Side-chain edits in a minibinder against MazF

The target was MazF, the toxin of the MazE/MazF system.

Target sequence: MGLFVKGDIVVIPFPFSDLSSVKRRPALVIAPVSGDDLILCQITSKYHSDTSSIPLHPLDLISGSLKEMSYIRPDKLFTADVSMIQYTLGHVTDPIMQSVVNTIISIIRW

Starting binder sequence: GVDGAEAARDLAELLRQGMSADDAKAEIARRFGMTEKQFENFEFFHRHFRPILDPESAAALYEDD

Computed backbone of the complex, before any changes:
Amino acid sequence: MGLFVKGDIVVIPFPFSDLSSVKRRPALVIAPVSGDDLILCQITSKYHSDTSSIPLHPLDLISGSLKEMSYIRPDKLFTADVSMIQYTLGHVTDPIMQSVVNTIISIIRW
Amino acid sequence: GVDGAEAARDLAELLRQGMSADDAKAEIARRFGMTEKQFENFEFFHRHFRPILDPESAAALYEDD
């Protein structure tokens, strides 16, 4: 019933690194939380050499599309208000979502 | 130029030291020489995006893609 569900890839505004303007970037919905907030996970087209990143190939979507291969960063979690979401770009496969959740659990369980 | 990730790290440090949010943001704006638009964007994202796991996650919001 919620507008956004676990596994959705949503588009939200992000700042340019120099703060001069705003651009739209994808993020992965991890879970809703109270007060109309979502827990989101960063998606980037940049490869980072850390061991946490999960490759997200365009074929790893059950719906929607990506222009290029991307990376989910399970250690880059944040909350944002649902009003920040501009639209849903797609939805990841269950195996990808399981990998993301397992990585998050591994990070927080220490 | 202004480095948003660096500004976010510096802001987090000032807040940890006990500075009021308003004073800390003003100090960061002055320190980095932010234009009015840059400061508006900085405040907006500070207000609406809250990192969960570590202080460097805040800086990641400002990294180029």

Nothing here was measured experimentally; all structures and effects on binding are computational predictions.

The first variant carried E63R, which was predicted to weaken binding. In the starting design, binder loop residue E63 formed a salt bridge with target R73 and a hydrogen bond from its backbone to target R25. With arginine there, the complex could not be modelled with confidence. Placing a positive charge near these arginines plausibly turned attraction into repulsion. The starting sequence remained the working design.

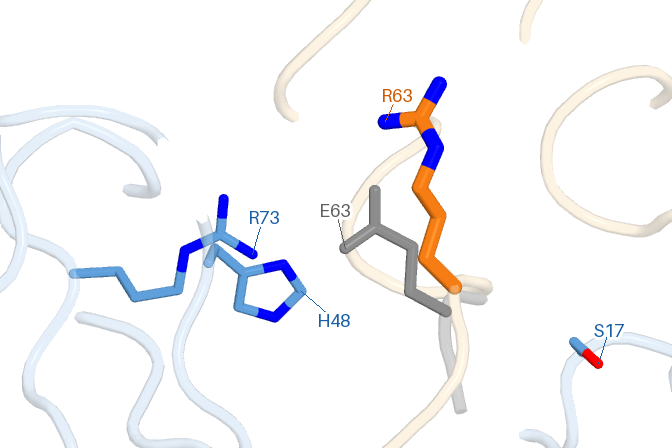
Binder edit E63R with target S17, H48 and R73, showing the old side chain in gray, the new one in orange and target residues in blue. Here and below, any dashes link polar atoms that lie close in one sampled model; the discussion ignores those that don't recur across predictions.

F44K, in the binder's third helix, was predicted to be harmful. F44 had rested against target M84, a favorable pairing of an aromatic ring with a flexible nonpolar side chain. The lysine variant had no reliable placement on the target and was dropped. A charged group probably made a poor cover for this hydrophobic spot.

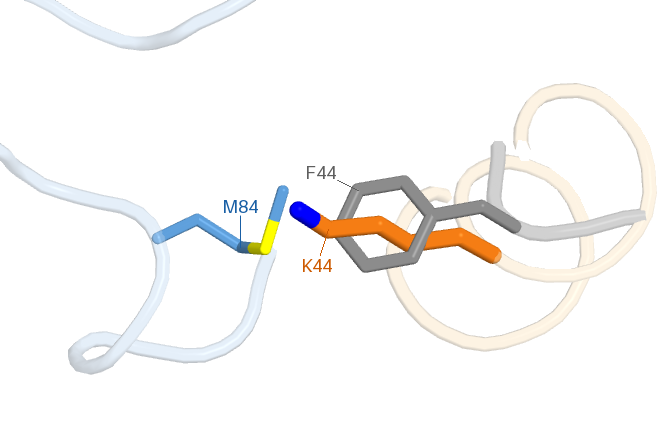
Binder edit F44K beside target M84.

The next variant combined D3P, N41E and F49W, for a predicted loss. Binder position 3 only grazed target S17 in either form. Binder N41 had hydrogen-bonded to the backbone of target L19, whereas E41 simply lay against that residue. Binder F49 sat in a loop among target I12, F78, A80 and M84, and tryptophan also reached F14 and L40. Elsewhere, binder V2 gained a hydrogen bond while Q38, S57 and D64 lost theirs. Broader hydrophobic contact was not enough, although no single edit could be blamed, and none was kept.

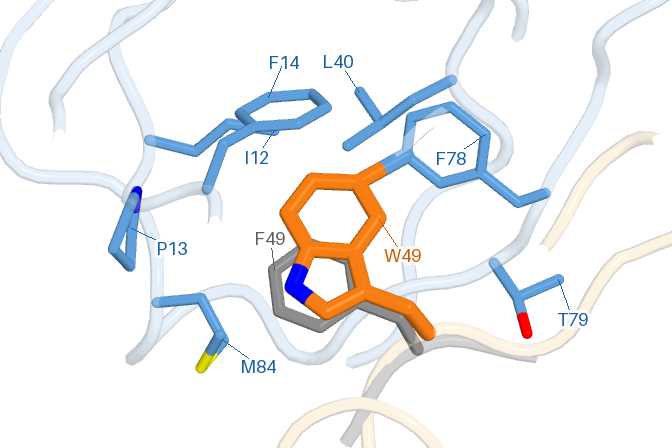
Binder edit F49W among target I12, P13, F14, L40, F78, T79 and M84.

F45Y was predicted to diminish binding. From the third helix, binder F45 nestled against target P13, F14, P15 and V22. Tyrosine added only a hydroxyl, yet the model no longer gave a trustworthy arrangement. This nonpolar patch may have lacked the room or the hydrogen-bonding partner that a buried hydroxyl needs. Phenylalanine stayed.

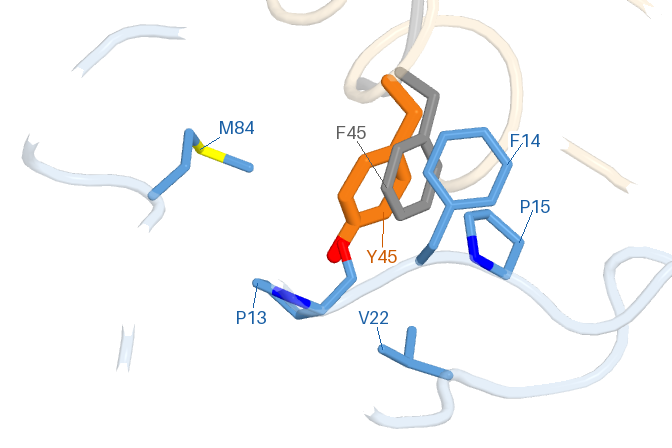
Binder edit F45Y with target P13, F14, P15, V22 and M84.

Together, H48N, F49P and Y62F were predicted to be harmful. Binder H48 had touched target M84, F49 had occupied the neighboring hydrophobic patch, and Y62 had covered target P15 and L19. The new contacts were too uncertain to describe. Proline restricts the backbone and could have distorted the loop after the third helix, but its effect could not be separated from the other edits. The set was discarded.

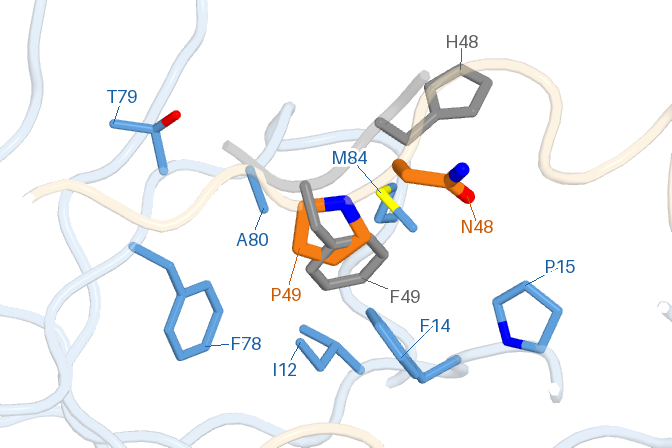
Binder edits F49P and H48N with target I12, F14, P15, F78, T79, A80 and M84.

Y62V brought a predicted loss and was not kept. It replaced the ring in the binder's tail that lay on target P15 and L19, and no dependable bound structure emerged. Valine is hydrophobic, but was probably too short to span the same surface.

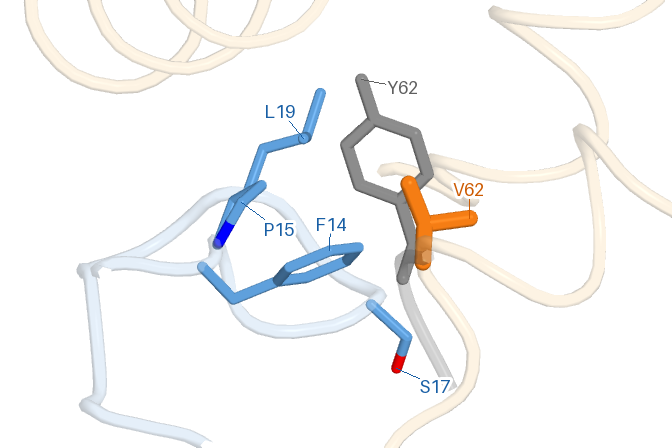
Binder edit Y62V with target F14, P15, S17 and L19.

A variant with A60Y, D64W and D65N was predicted to be harmless, with no clear gain. Binder Y60 kept alanine's contact with target K76 and exchanged a hydrogen bond to Q42 for one to the L77 backbone. Binder D64 had bonded to target S17 and K46; W64 instead lay against I12, F14, R25, Q42 and F78 and bonded to the I43 backbone. Binder N65 kept a hydrogen bond to target T44 but lacked aspartate's salt bridge to R25 and its bonds to S45. New packing may have roughly offset the lost polar contacts. The working design was unchanged.

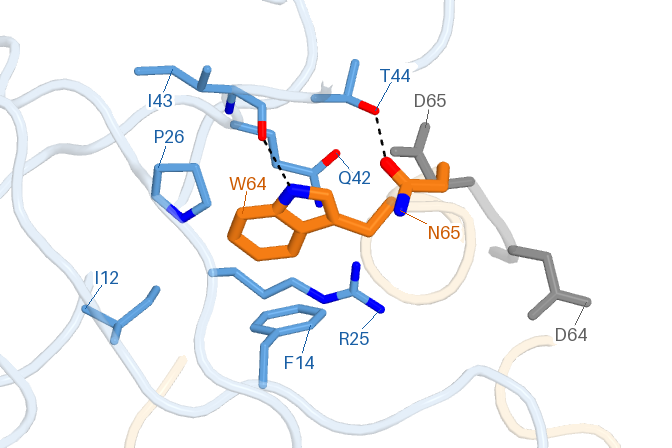
Binder edits D64W and D65N, with the old binder laid onto the new pose, beside target I12, F14, R25, P26, Q42, I43 and T44.

Q38G was predicted to weaken binding. Binder Q38, in the third helix, had hydrogen-bonded to the backbone of target D18 and leaned on L19. With glycine, the binder's position became uncertain. Both the missing side chain and glycine's tendency to destabilize helices could have contributed, and glutamine was retained.

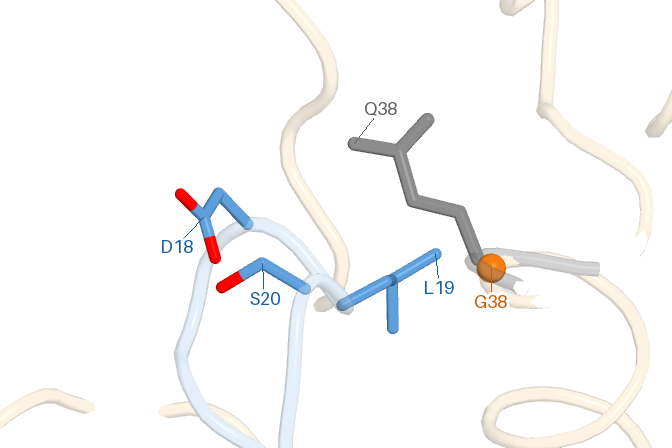
Binder edit Q38G with target D18, L19 and S20.

R50K left predicted binding about the same. Binder loop residue R50 made a salt bridge to target D37 and hydrogen-bonded to T79 through both side chain and backbone. Lysine preserved only the backbone pairing, suggesting that arginine's side-chain bonds were dispensable, at least while a positive charge remained. The working design kept R50.

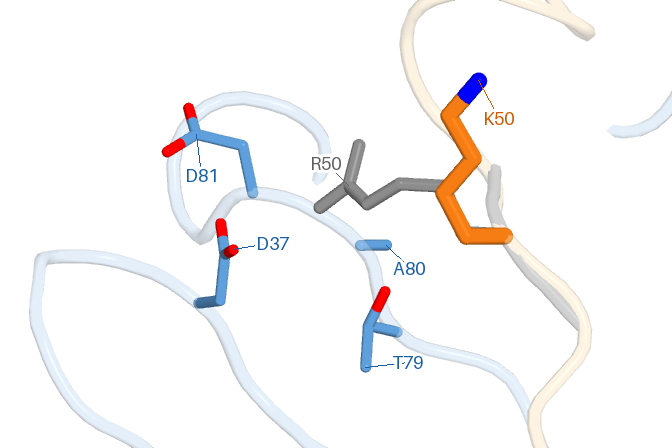
Binder edit R50K with target D37, T79, A80 and D81.

A60W was predicted to strengthen binding. In the binder's tail, A60 had touched target K76 and bonded through its backbone to Q42. Tryptophan instead spread across target Q42, K76 and F78. Its broad ring apparently outweighed several losses, including the contact of binder L61 with target F78 and the salt bridge from binder E63 to target R73. This variant became the working design.

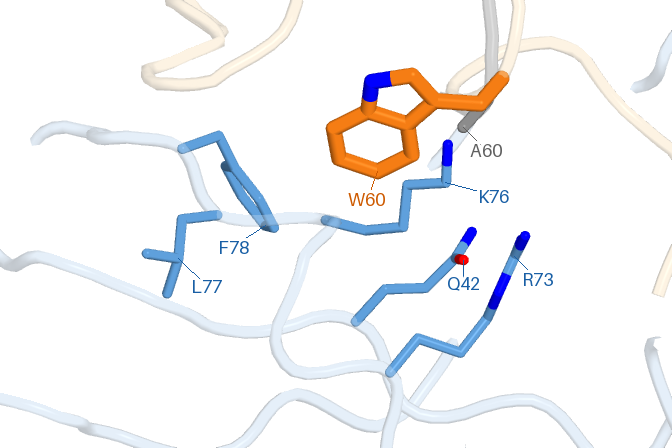
Binder edit A60W with target Q42, R73, K76, L77 and F78.

Combining V2M, F45W and H48F gave a large predicted loss. Near the binder's N-terminus, M2 made fuller contact with target D18 and L19 than valine had. Binder W45 met the same target residues as F45, while F48 gave up histidine's contact with target M84 and only brushed T79 and A80. Larger rings may have fitted poorly along the third helix, but the contacts did not clearly account for so large an effect. None of the edits was carried forward.

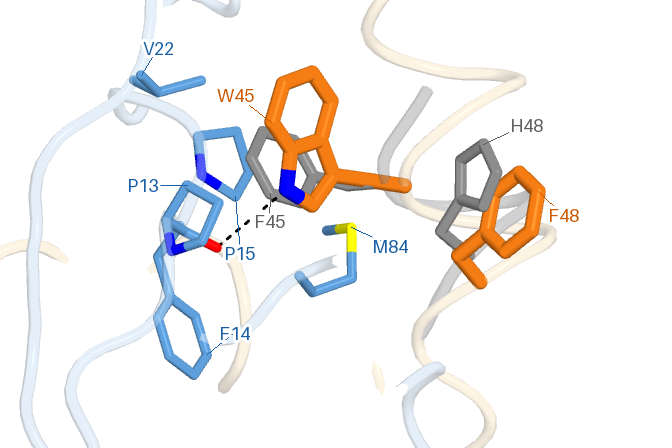
Binder edits F45W and H48F with target P13, F14, P15, V22 and M84.

W60L was predicted to diminish binding sharply. Without the ring that had covered target Q42, K76 and F78, the binder could not be placed reliably. Hydrophobicity alone therefore seemed insufficient here: a flat aromatic face can lie along lysine and glutamine side chains in a way that branched leucine cannot. W60 stayed.

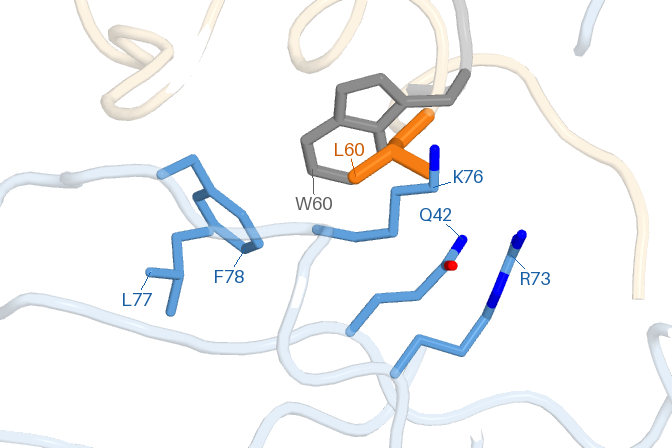
Binder edit W60L with target Q42, R73, K76, L77 and F78.

F49L yielded a predicted gain. In the working design, binder F49 contacted target I12, F14, F78 and M84, and leucine kept all but I12. The contacts alone did not explain the improvement. A moderately sized, flexible side chain may have settled more comfortably into this patch, an idea consistent with the predicted losses of the combinations containing tryptophan or proline here. L49 joined W60 in the working design.

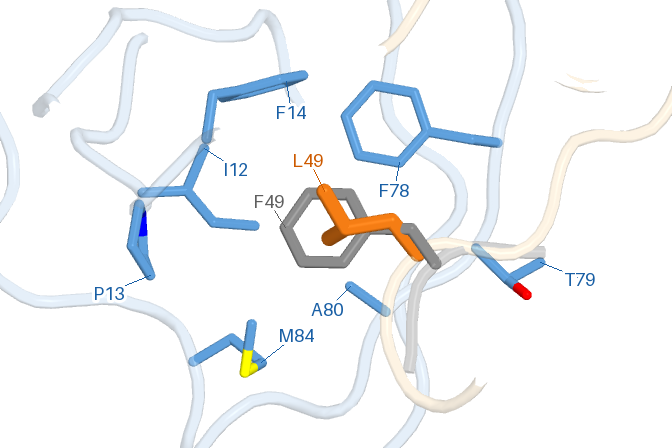
Binder edit F49L with target I12, P13, F14, F78, T79, A80 and M84.

The combination of F32H, N41I and H48N was predicted to boost binding. Binder position 32, in the second helix, had no consistent target contact before or after. Binder I41 traded asparagine's hydrogen bond to the target L19 backbone for packing against L19, S21 and V22, while N48 kept the contact with target M84. Hydrogen bonds also appeared from binder K37 to the target S20 backbone and from the binder E63 backbone to target R25. Isoleucine's nonpolar fit was a plausible contributor, though it was not tested alone. All three edits entered the working design.

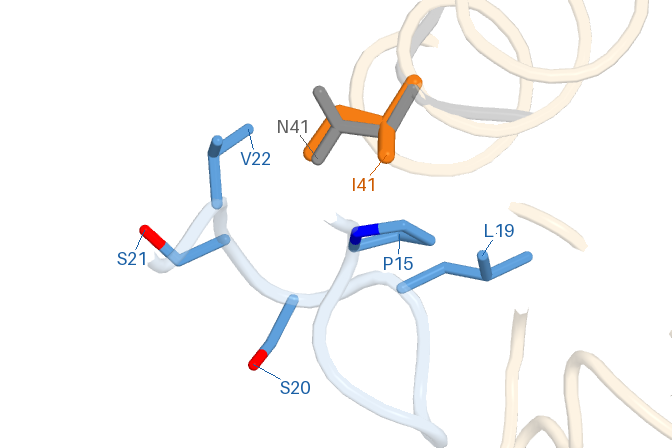
Binder edit N41I with target P15, L19, S20, S21 and V22.

I41N, N48H and L49F, made together, were predicted to weaken binding greatly. Binder N41 recovered its bond to the target L19 backbone but lacked isoleucine's packing, H48 still touched target M84, and F49 again reached target I12. The contact of binder V2 with target L19 and the bond from binder K37 to target S20 disappeared. Because H32 was still present, it seemed unable to sustain the earlier gains by itself. I41, N48 and L49 appeared to matter as a group and were retained.

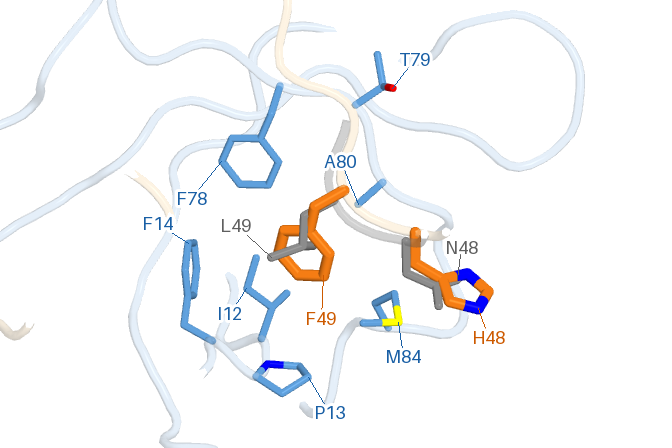
Binder edits L49F and N48H with target I12, P13, F14, F78, T79, A80 and M84.

A variant bearing L49F, L61I and Y62E was predicted to be very harmful. Binder F49 touched target I12 in place of F14, and the tail rearranged. Where binder L61 had touched only target F14, I61 added P15, F16 and K23 and paired its backbone with P15 and S17. Binder E62, however, gave up tyrosine's hold on target P15 and L19 and scarcely reached S17, while W60 shifted from target Q42 toward P15 and L19. Replacing a ring with a charge beside nonpolar residues may have been costly, as may undoing F49L. The variant was set aside.

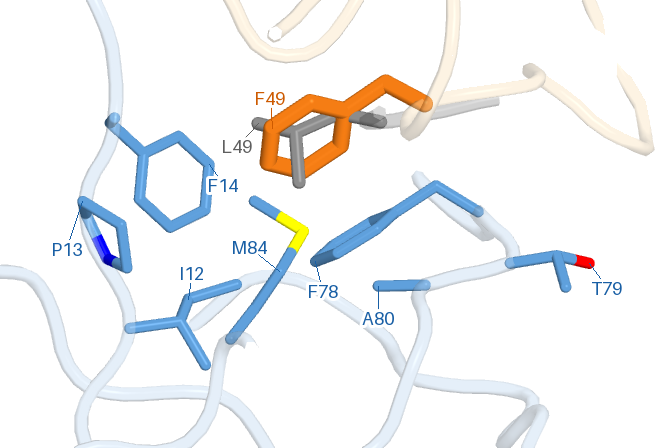
Binder edit L49F with target I12, P13, F14, F78, T79, A80 and M84.

P51L produced a predicted loss. Either residue at this binder loop position made only glancing contact with target L77 and F78, so local packing offered no explanation. Farther away, binder E63 regained its salt bridge with target R73, while binder V2 and D65 lost packing against target L19 and T44, respectively. Proline may have helped shape the loop so that its neighbors, R50 and I52, could pair with the target's strand. It was kept.

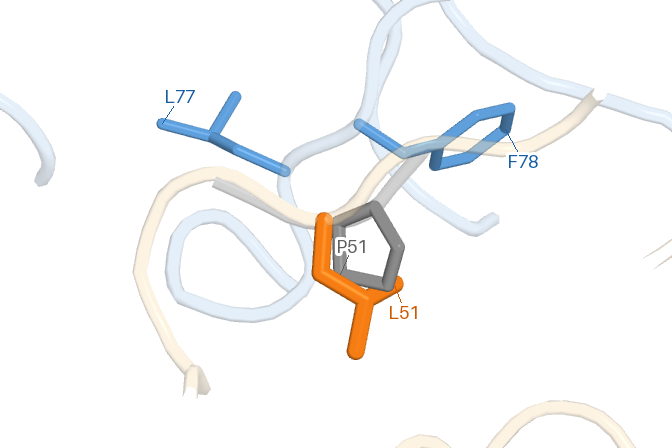
Binder edit P51L beside target L77 and F78.

The best design overall carried F32H, N41I, H48N, F49L and A60W. It was predicted to bind far better than the starting design, and its interface was modelled with confidence.

Final binder sequence: GVDGAEAARDLAELLRQGMSADDAKAEIARRHGMTEKQFEIFEFFHRNLRPILDPESAAWLYEDD

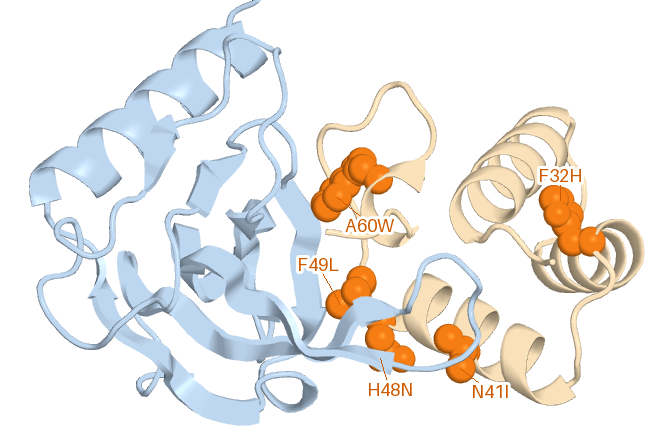
The whole final complex, with the target in pale blue, the binder in pale orange and side chains that differ from the start as orange spheres.

The predictions favored a largely nonpolar face on the binder's third helix and the loop after it. This meant phenylalanine at 44 against target M84, phenylalanine at 45 against target P13 to P15 and V22, and leucine at 49 against target F14, F78 and M84. Around target L19, they favored binder Q38 and Y62, along with I41, whose support came only in combination with N48. Binder R50 and I52 paired backbones with target T79 and L77; lysine was tolerated at 50, and proline was preferred to leucine at 51. In the tail, the models favored tryptophan at 60 over target Q42, K76 and F78, and glutamate at 63 near the target's arginines.

The changes to avoid, by these predictions, were a positive charge at binder position 44 or 63, an added hydroxyl at 45, glycine at 38, and smaller aliphatic side chains in place of the rings at 60 and 62. Touching more target residues was no guarantee of a predicted gain: MazF favored a larger side chain at binder position 60 but a smaller one at 49.